# Nanobody designs against a Rhizobium/Agrobacterium DUF982 protein

The starting design was a 124-residue nanobody (VHH) against a DUF982 domain-containing protein from the Rhizobium/Agrobacterium group. Structures and binding changes alike were computational predictions, not observations.

Target sequence: MESGTNGSNFNLIGWRSSNVTSSIKRVFRPLRFDREGNGCIFIGSVEDAIEFVADSWPVRAGEAYENALQACIDGINDRISPNAVRQILYSSATAAGLHVSE

Starting nanobody: QVQLQESGGGLVQTGGSLRLSCKASGRTSDLDLRAWSRQAPGKQREFVASIVTGIGSTYYSGSVKGRFTVSRDNAKETVYLQMNDLKPEDSAVYYCAAFNVLVLVRGDESDIYWGRGTQVTVSS

This is the structural model for those sequences.
């Protein structure tokens, strides 16, 4: 299960995302995040969750952020299931004051 | 705008230990990850170990697991690689890398900051 270009870069740094070289994402039942003035967005994969935590988390510090980030990294490294990522993301986002629903 | 400086390399006997350091400077607030890679002459650069700086989670290649330990000191913006039970095949230039978690999903190599490397030589 190997793409030629992405594997060498991630092998060099120890983090691997098969989704960068593959069309298959680590999907889970989407979470809905409501944004002030911007409607809502849906996060339905570990890959999308990483982008959300990196770009949209209110404060990149504290227990909620750290738990969300850890879950995403564990999920992308296949240490925990996509559904486990979803559950931790939901609870961490709620703790951080984000408007998240199932 | 980010600079990484490795130090601590040198010559050591088989079975010995070394501790490498990598100090980050510049705009590092969004660089969640640090990694160690190494390159021996005539070989491709290979992954050694990595750490998530905020939470301290670590990952190791199979060839070093159990012998090497990566750690960090966030106050000093420094990560360490403790290398124990060194073997001649561990001889290489060791490079430090720093990057944002987005590299894991976007795969853009231009977003990885690399140090200049430090030589480790393990004599038999």
């Amino acid at each position: 299960m190997e793409s030629g270009t992405n594997g060498s870069n991630f092998n060099l740094i120890g983090w691997r995302s098969s989704n960068v070289t593959s069309s298959i994402k680590r999907v889970f039942r989407p979470l809905r995040f409501d944004r002030e003035g911007n409607g809502c967005i849906f996060i339905g994969s570990v890959e999308d969750a990483i982008e959300f935590v990196a770009d949209s988390w209110p404060v990149r510090a504290g227990e909620a952020y750290e738990n969300a980030l850890q879950a995403c990294i564990d999920g992308i490294n296949d240490r925990i299931s996509p559904n486990a990522v979803r559950q931790i993301l939901y609870s961490s986002a709620t703790a951080a004051g984000l408007h998240v629903s199932e | 705008q980010v600079q990484l400086q490795e130090s601590g390399g040198g010559l050591v006997q088989t079975g010995g230990s070394l501790r490498l350091s990598c100090k980050a400077s510049g705009r590092t607030s969004d660089l969640d990850l640090r990694a160690w890679s190494r390159q021996a002459p005539g070989k491709q650069r290979e992954f050694v170990a990595s750490i998530v700086t905020g939470i301290g989670s670590t990952y190791y290649s199979g060839s070093v697991k159990g012998r090497f330990t990566v750690s960090r000191d966030n106050a000093k913006e420094t990560v360490y690689l403790q290398m124990n039970d060194l073997k001649p095949e561990d001889s290489a230039v060791y490079y430090c890398a720093a990057f944002n978690v987005l590299v894991l999903v976007r795969g853009d190599e231009s977003d990885i900051y690399w140090g200049r490397g430090t030589q480790v030589t393990v004599s038999s």

Numbering runs sequentially along each chain, and residues belong to the nanobody unless assigned to the target.

CDR3 lay against the target's helices, with Val101, Leu102 and Val105 covering a surface that included target Ile50, Ala54, Leu69 and Ile73. Arg106 formed salt bridges with target Glu51 and Asp55. CDR2 ran along the target helix bearing Gln70, CDR1's Asp32 hydrogen-bonded to target Tyr65, and framework Phe47 rested on the target loop from Leu12 to Gly14. This design was the initial baseline, and each variant was built on and compared with the baseline of the time.

## Tyr59Phe

The prediction was that Tyr59Phe left binding about unchanged. In CDR2, Tyr59 had hydrogen-bonded to target Asp74 and leaned on target Ile73, Asn77 and Arg79. Phenylalanine, lacking the hydroxyl, kept only the Arg79 contact. The bond was apparently dispensable, or offset by new packing from Val103 and Trp114. The baseline stood.

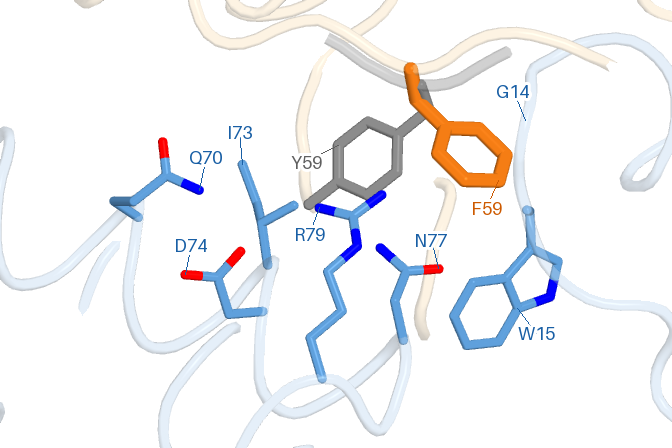
Tyr59Phe near target Ile73, Asp74 and Arg79, with the old side chain gray, the new one orange and target residues blue. Each close-up shows one of several predicted models, with close polar atoms joined by dashes; the text follows the consensus of the predictions, so the two can differ.

## Val105Pro

With Val105Pro, predicted affinity stayed about where it was. Proline covered target Glu47, Ile50 and Glu51 as valine had, suggesting that another compact nonpolar residue could serve at this CDR3 position. Elsewhere, Asp32 lost its contacts and Ile55 reached target Leu69. Valine was retained.

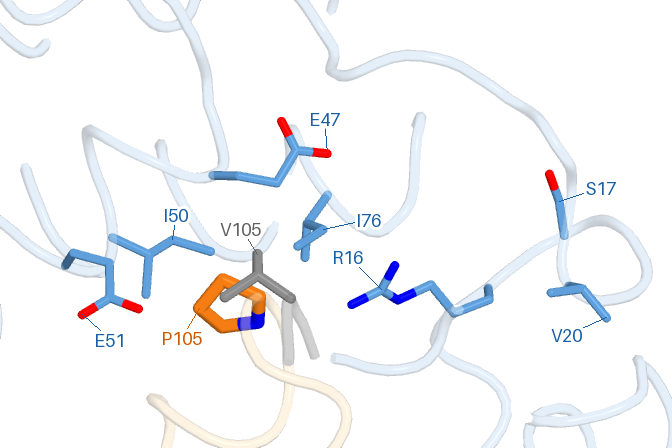
Val105Pro beside target Glu47, Ile50 and Glu51.

## Arg106Leu

The Arg106Leu variant was predicted to bind worse. Leucine only grazed target Glu51, and the salt bridges to target Glu51 and Asp55 disappeared, as did Tyr59's bond to target Asp74. Leaving the acidic patch without a polar partner probably contributed. The mutation was dropped.

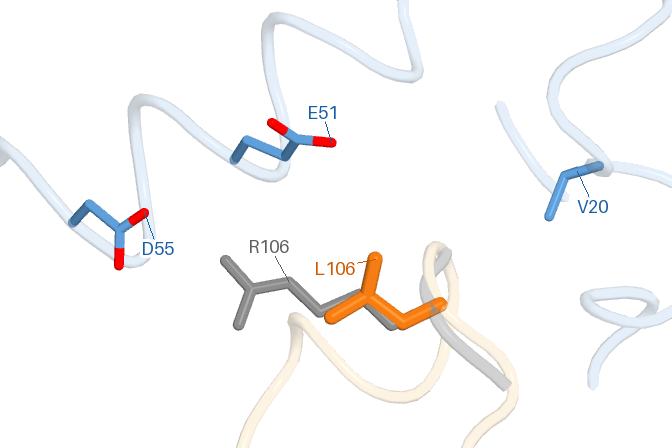
Arg106Leu with target Glu51 and Asp55.

## Arg106His

Arg106His was expected to make little difference to binding. Histidine replaced the salt bridges with a hydrogen bond to target Glu51. Set beside leucine, this suggested that a polar link to Glu51 mattered more than a full positive charge. Arginine stayed in the baseline.

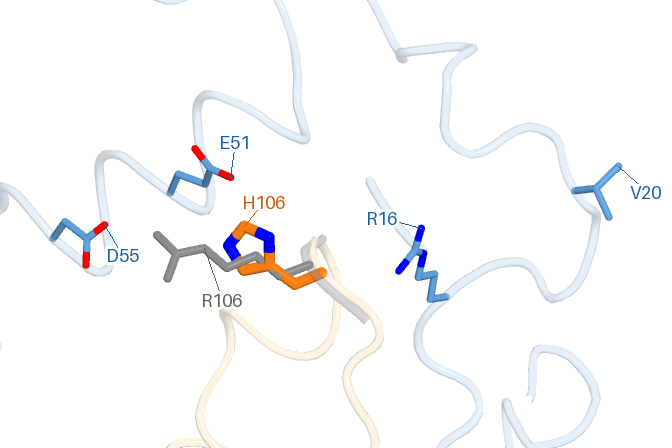
Arg106His with target Glu51 and Asp55.

## Ile55Val, Tyr59Gly, Val105Ala and Ile112Val

With Ile55Val, Tyr59Gly, Val105Ala and Ile112Val together, computed affinity fell. Every side chain became smaller. Position 55 lost target Gln70, Gly59 had no lasting contact, and Ala105 held only target Ile50, although Val112 settled onto target Ile13. Thinner packing was a plausible cause, but no single mutation could be blamed, and none was kept.

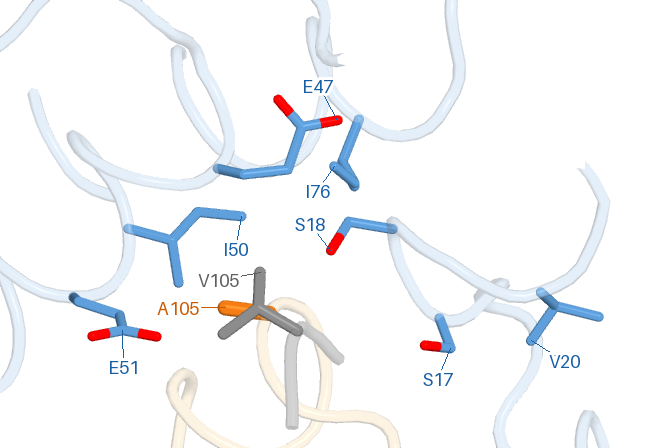
Val105Ala near target Glu47, Ile50 and Glu51.

## Leu104Thr

The Leu104Thr variant bound worse in the model and was discarded. Both side chains lay against target Trp15, so the contacts alone did not explain the result. Threonine is shorter and more polar, and may have suited the hydrophobic surroundings of this CDR3 position less well.

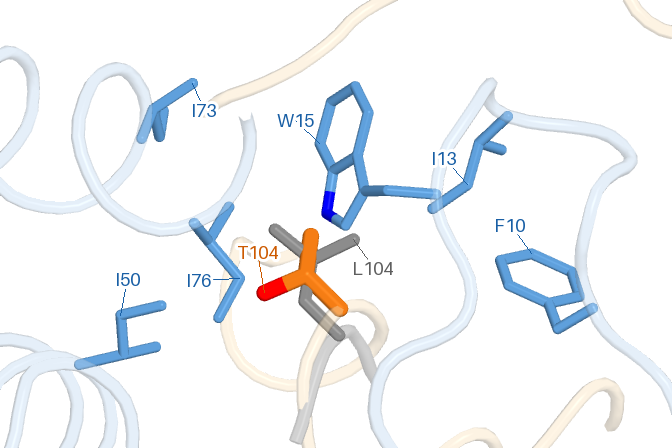
Leu104Thr among target Ile13, Trp15 and Ile76.

## Phe99Met

The model predicted that Phe99Met weakened binding. Methionine still met target Ile13, but Asp32 came away from target Tyr65 and Leu69. That loss had been tolerated with Val105Pro, so it was an incomplete explanation. The rigid ring may have supported the base of CDR3 better than a flexible chain. Phe99 remained.

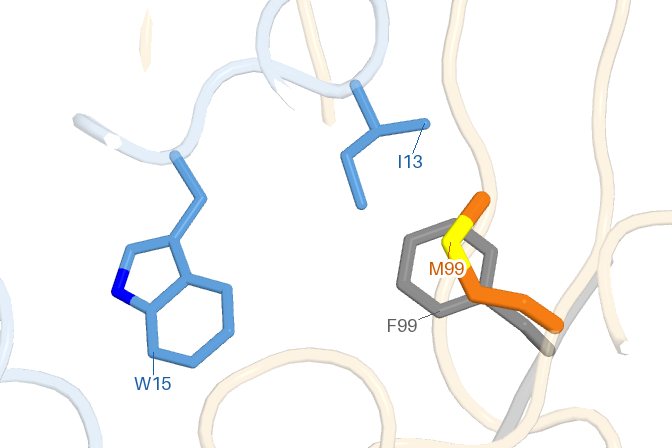
Phe99Met beside target Ile13 and Trp15.

## Gly107Arg

With Gly107Arg, modelled affinity held roughly level. Glycine had only brushed target Phe10 and Val20, whereas arginine lay against both, and Glu109 gained a hydrogen bond to target Asn9. This part of CDR3 had room for a long side chain, but filling it brought no clear benefit. The baseline was unchanged.

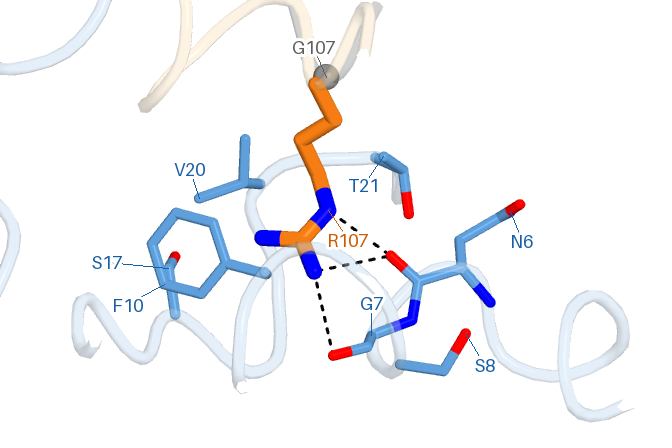
Gly107Arg near target Phe10 and Val20.

## Asp32Tyr, Ala35Phe, Ser50Met and Gly107Met

The variant combining Asp32Tyr, Ala35Phe, Ser50Met and Gly107Met was predicted to bind worse. The nanobody shifted on the target. Tyr32 lost aspartate's contacts, Met50 found no stable partner, and Met107 met target Arg16. Phe35 lay on target Leu12 instead of Ile13, while Phe47 lost Leu12. The combined bulk may have disturbed the fit, and the set was rejected.

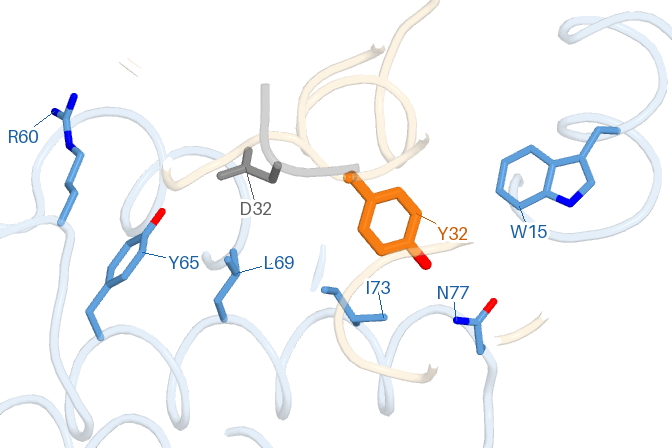
Asp32Tyr near target Arg60, Tyr65 and Leu69.

## Asn100Phe

Asn100Phe was expected to weaken binding. Asparagine in CDR3 had sat just at the edge of target Ala54 and Arg60. Phenylalanine pressed against Ala54, and Ser57 and Ile112 also gained packing. These additions did not account for the decline, though a large ring may have strained the loop. It was not adopted.

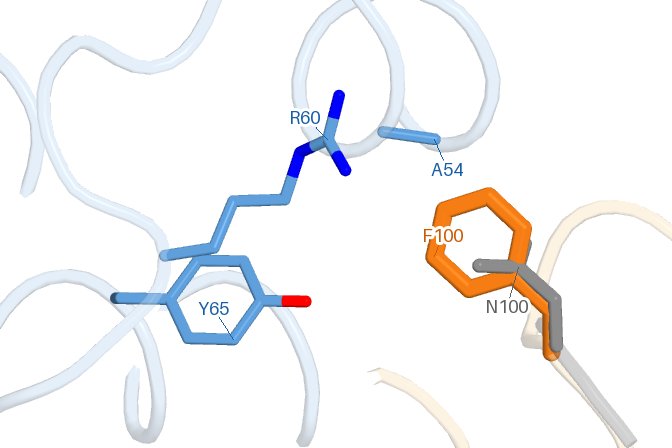
Asn100Phe with target Ala54, Arg60 and Tyr65.

## Leu104Phe

With Leu104Phe, predicted affinity rose. Leucine had rested on target Trp15, and phenylalanine extended that contact to target Arg16 and Ile76, although Ile55 lost target Glu66 and Gln70. Together with the threonine result, this suggested that the site rewarded a large hydrophobic side chain. This design became the baseline.

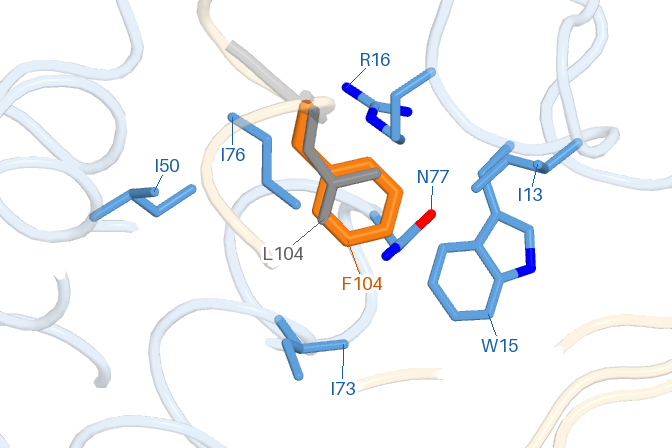
Leu104Phe among target Trp15, Arg16 and Ile76.

## Ser57Thr, Asn100Ser, Phe104Leu and Arg106Tyr

The variant carrying Ser57Thr, Asn100Ser, Phe104Leu and Arg106Tyr bound worse in the model. Thr57 kept the hydrogen bond to target Gln70, Ser100 had no persistent contact, and Tyr106 traded the salt bridges for packing and a hydrogen bond at target Glu51. Leu104 lost target Arg16, and Tyr59 lost its hydrogen bonds. Undoing Phe104 was a likely contributor, though not isolated here. The baseline stood.

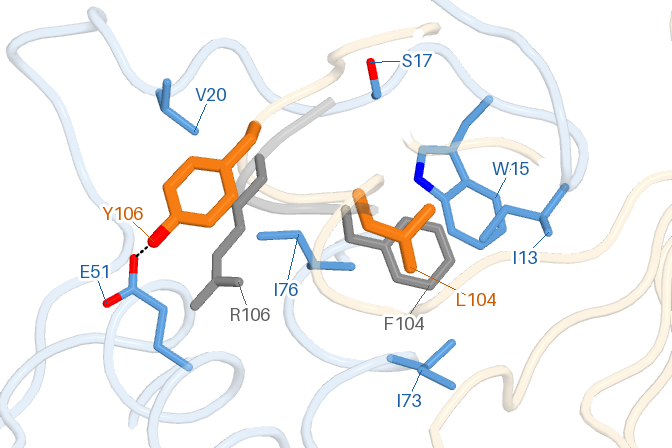
Phe104Leu and Arg106Tyr with target Trp15, Glu51 and Ile76.

## Gly54Ala, Asn100Ser, Val101Ile and Arg106Tyr

The prediction was that Gly54Ala, Asn100Ser, Val101Ile and Arg106Tyr together strengthened binding. Ile101 kept valine's contacts with target Ile50, Leu69 and Ile73, perhaps filling that hydrophobic surface more fully. CDR2's Ala54 skimmed target Tyr65, Glu66 and Leu69, and neighboring Ile55 gained the latter two. Ser100 stayed clear of the target, while Tyr106 again bonded to target Glu51.

Ser100 and Tyr106 had now appeared in both a worse and a better design, and no mutation could be credited alone. All four entered the baseline.

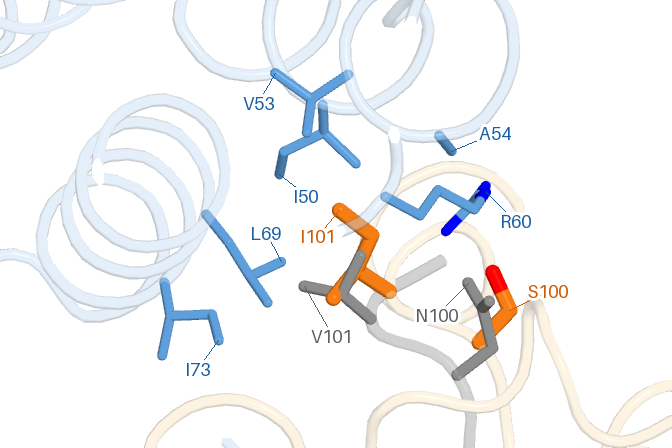
Val101Ile and Asn100Ser near target Ile50, Ala54, Leu69 and Ile73.

## Asp32His

With Asp32His, computed affinity rose. In the baseline, Asp32 had a salt bridge to target Arg60, a hydrogen bond to target Tyr65 and packing against target Leu69. Histidine kept only the packing, but Asp30 took over the bridge to Arg60. That handover may have let CDR1 keep its charge pairing while placing a small polar ring against Leu69. His32 was carried forward.

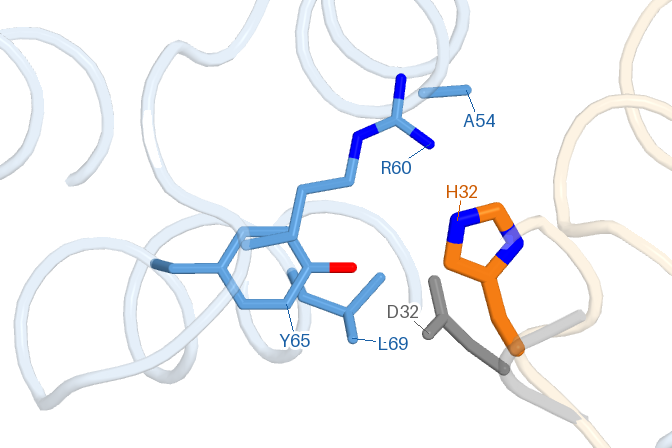
Asp32His with target Arg60, Tyr65 and Leu69.

## Ser100Asn, Val103Ala, Phe104Leu and Glu109Asp

The variant with Ser100Asn, Val103Ala, Phe104Leu and Glu109Asp was predicted to bind far worse. The nanobody moved on the target. Ala103 lost valine's packing on target Phe10, and the shorter Asp109 lost the hydrogen bond to target Asn9. Asn100 made only glancing contact, while Leu104 touched target Ile13 and Trp15 as well as Ile76. A looser hold on the target's N-terminal loop may have contributed, but the effects were inseparable. None was kept.

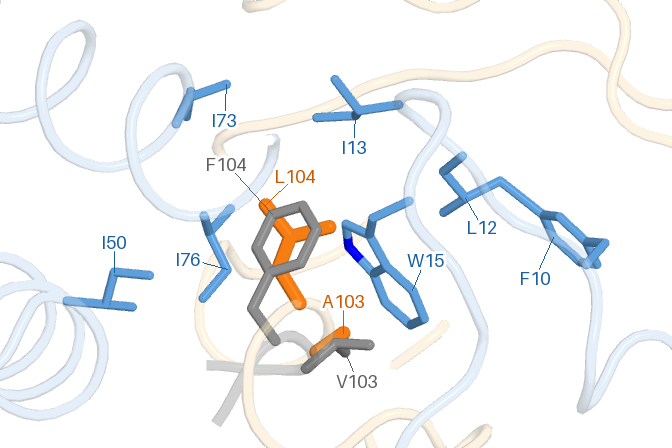
Phe104Leu and Val103Ala near target Phe10, Trp15 and Ile76.

## Asp30Gly, His32Asp, Ala54Ile and Phe104Leu

Together, Asp30Gly, His32Asp, Ala54Ile and Phe104Leu were expected to weaken binding. Gly30 gave up the salt bridge to target Arg60, and Asp32 regained target Tyr65 without restoring that bridge. Ile54 lay against target Tyr65 and Glu66, and Leu104 against target Trp15 and Ile76. The lost bridge and the reversal of two earlier gains probably outweighed the added packing. The baseline remained.

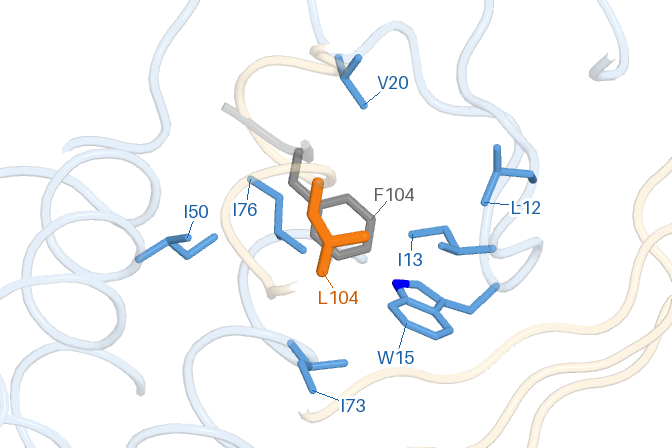
Phe104Leu among target Ile13, Trp15 and Ile76.

## His32Phe

With His32Phe, predicted affinity fell sharply. Phenylalanine met target Leu69 just as histidine had, and Ile55's loss of target Glu66 seemed too small to explain the drop. A larger, wholly nonpolar ring may have fitted poorly beside target Tyr65 and Arg60. Histidine was retained.

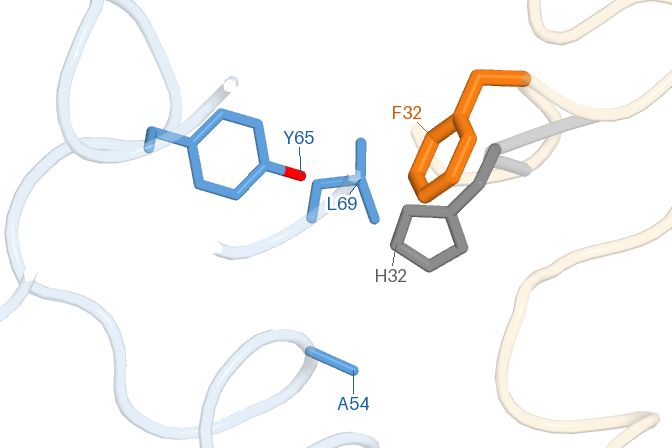
His32Phe near target Ala54, Tyr65 and Leu69.

## Tyr59Trp

The Tyr59Trp variant bound worse in the model. Tryptophan kept target Arg79 and added target Ile73, but lost the hydrogen bond that tyrosine now made to target Gln70. Since phenylalanine had earlier been tolerated without a hydroxyl, the indole's bulk was perhaps the greater problem. Tyr59 stayed.

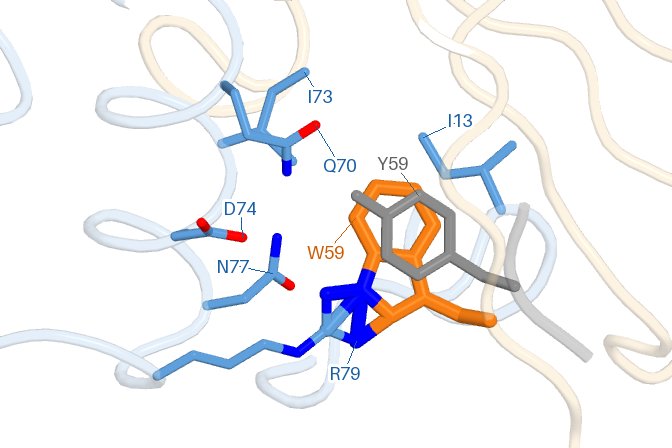
Tyr59Trp with target Gln70, Ile73 and Arg79.

## The final design and what the predictions favored

The best design carried Asp32His, Gly54Ala, Asn100Ser, Val101Ile, Leu104Phe and Arg106Tyr. It was predicted to bind far better than the start, with a confidently modelled interface.

Final nanobody: QVQLQESGGGLVQTGGSLRLSCKASGRTSDLHLRAWSRQAPGKQREFVASIVTAIGSTYYSGSVKGRFTVSRDNAKETVYLQMNDLKPEDSAVYYCAAFSILVFVYGDESDIYWGRGTQVTVSS

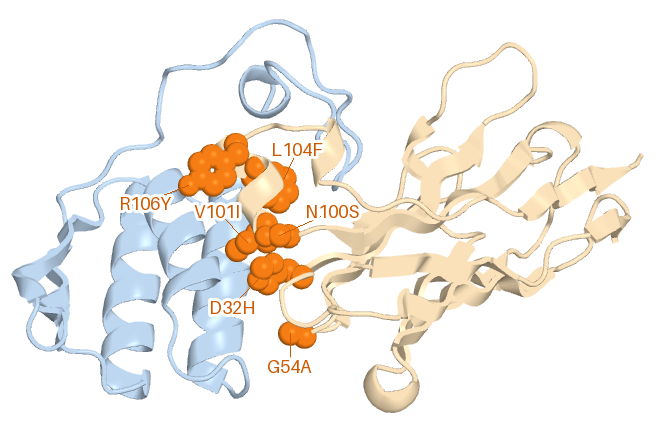
The final complex, with the target pale blue, the nanobody pale orange and side chains that differ from the start as orange spheres.

The predictions favored a hydrophobic CDR3 core: Ile101 against target Ile50, Ala54, Leu69 and Ile73, flanked by Leu102 and a compact valine or proline at 105. Position 104 did best with phenylalanine, which in the final model rested on target Ile76. Phe47, Val103 and Glu109 held the target's N-terminal loop, while Val52, Ile55 and Ser57 lined the helix bearing target Gln70.

Around that core, the model favored a hydrogen-bond donor at 106 for target Glu51, histidine at 32 against target Leu69, and a single aromatic ring at 59 beside target Arg79. The best design also paired Asp30 with target Arg60.

The predictions argued against phenylalanine at 32 or 100, tryptophan at 59, methionine at 99, threonine at 104 and leucine at 106. Sets that shrank or enlarged several interface side chains wholesale also fared worse, and extra contacts alone were no reliable sign of better predicted binding.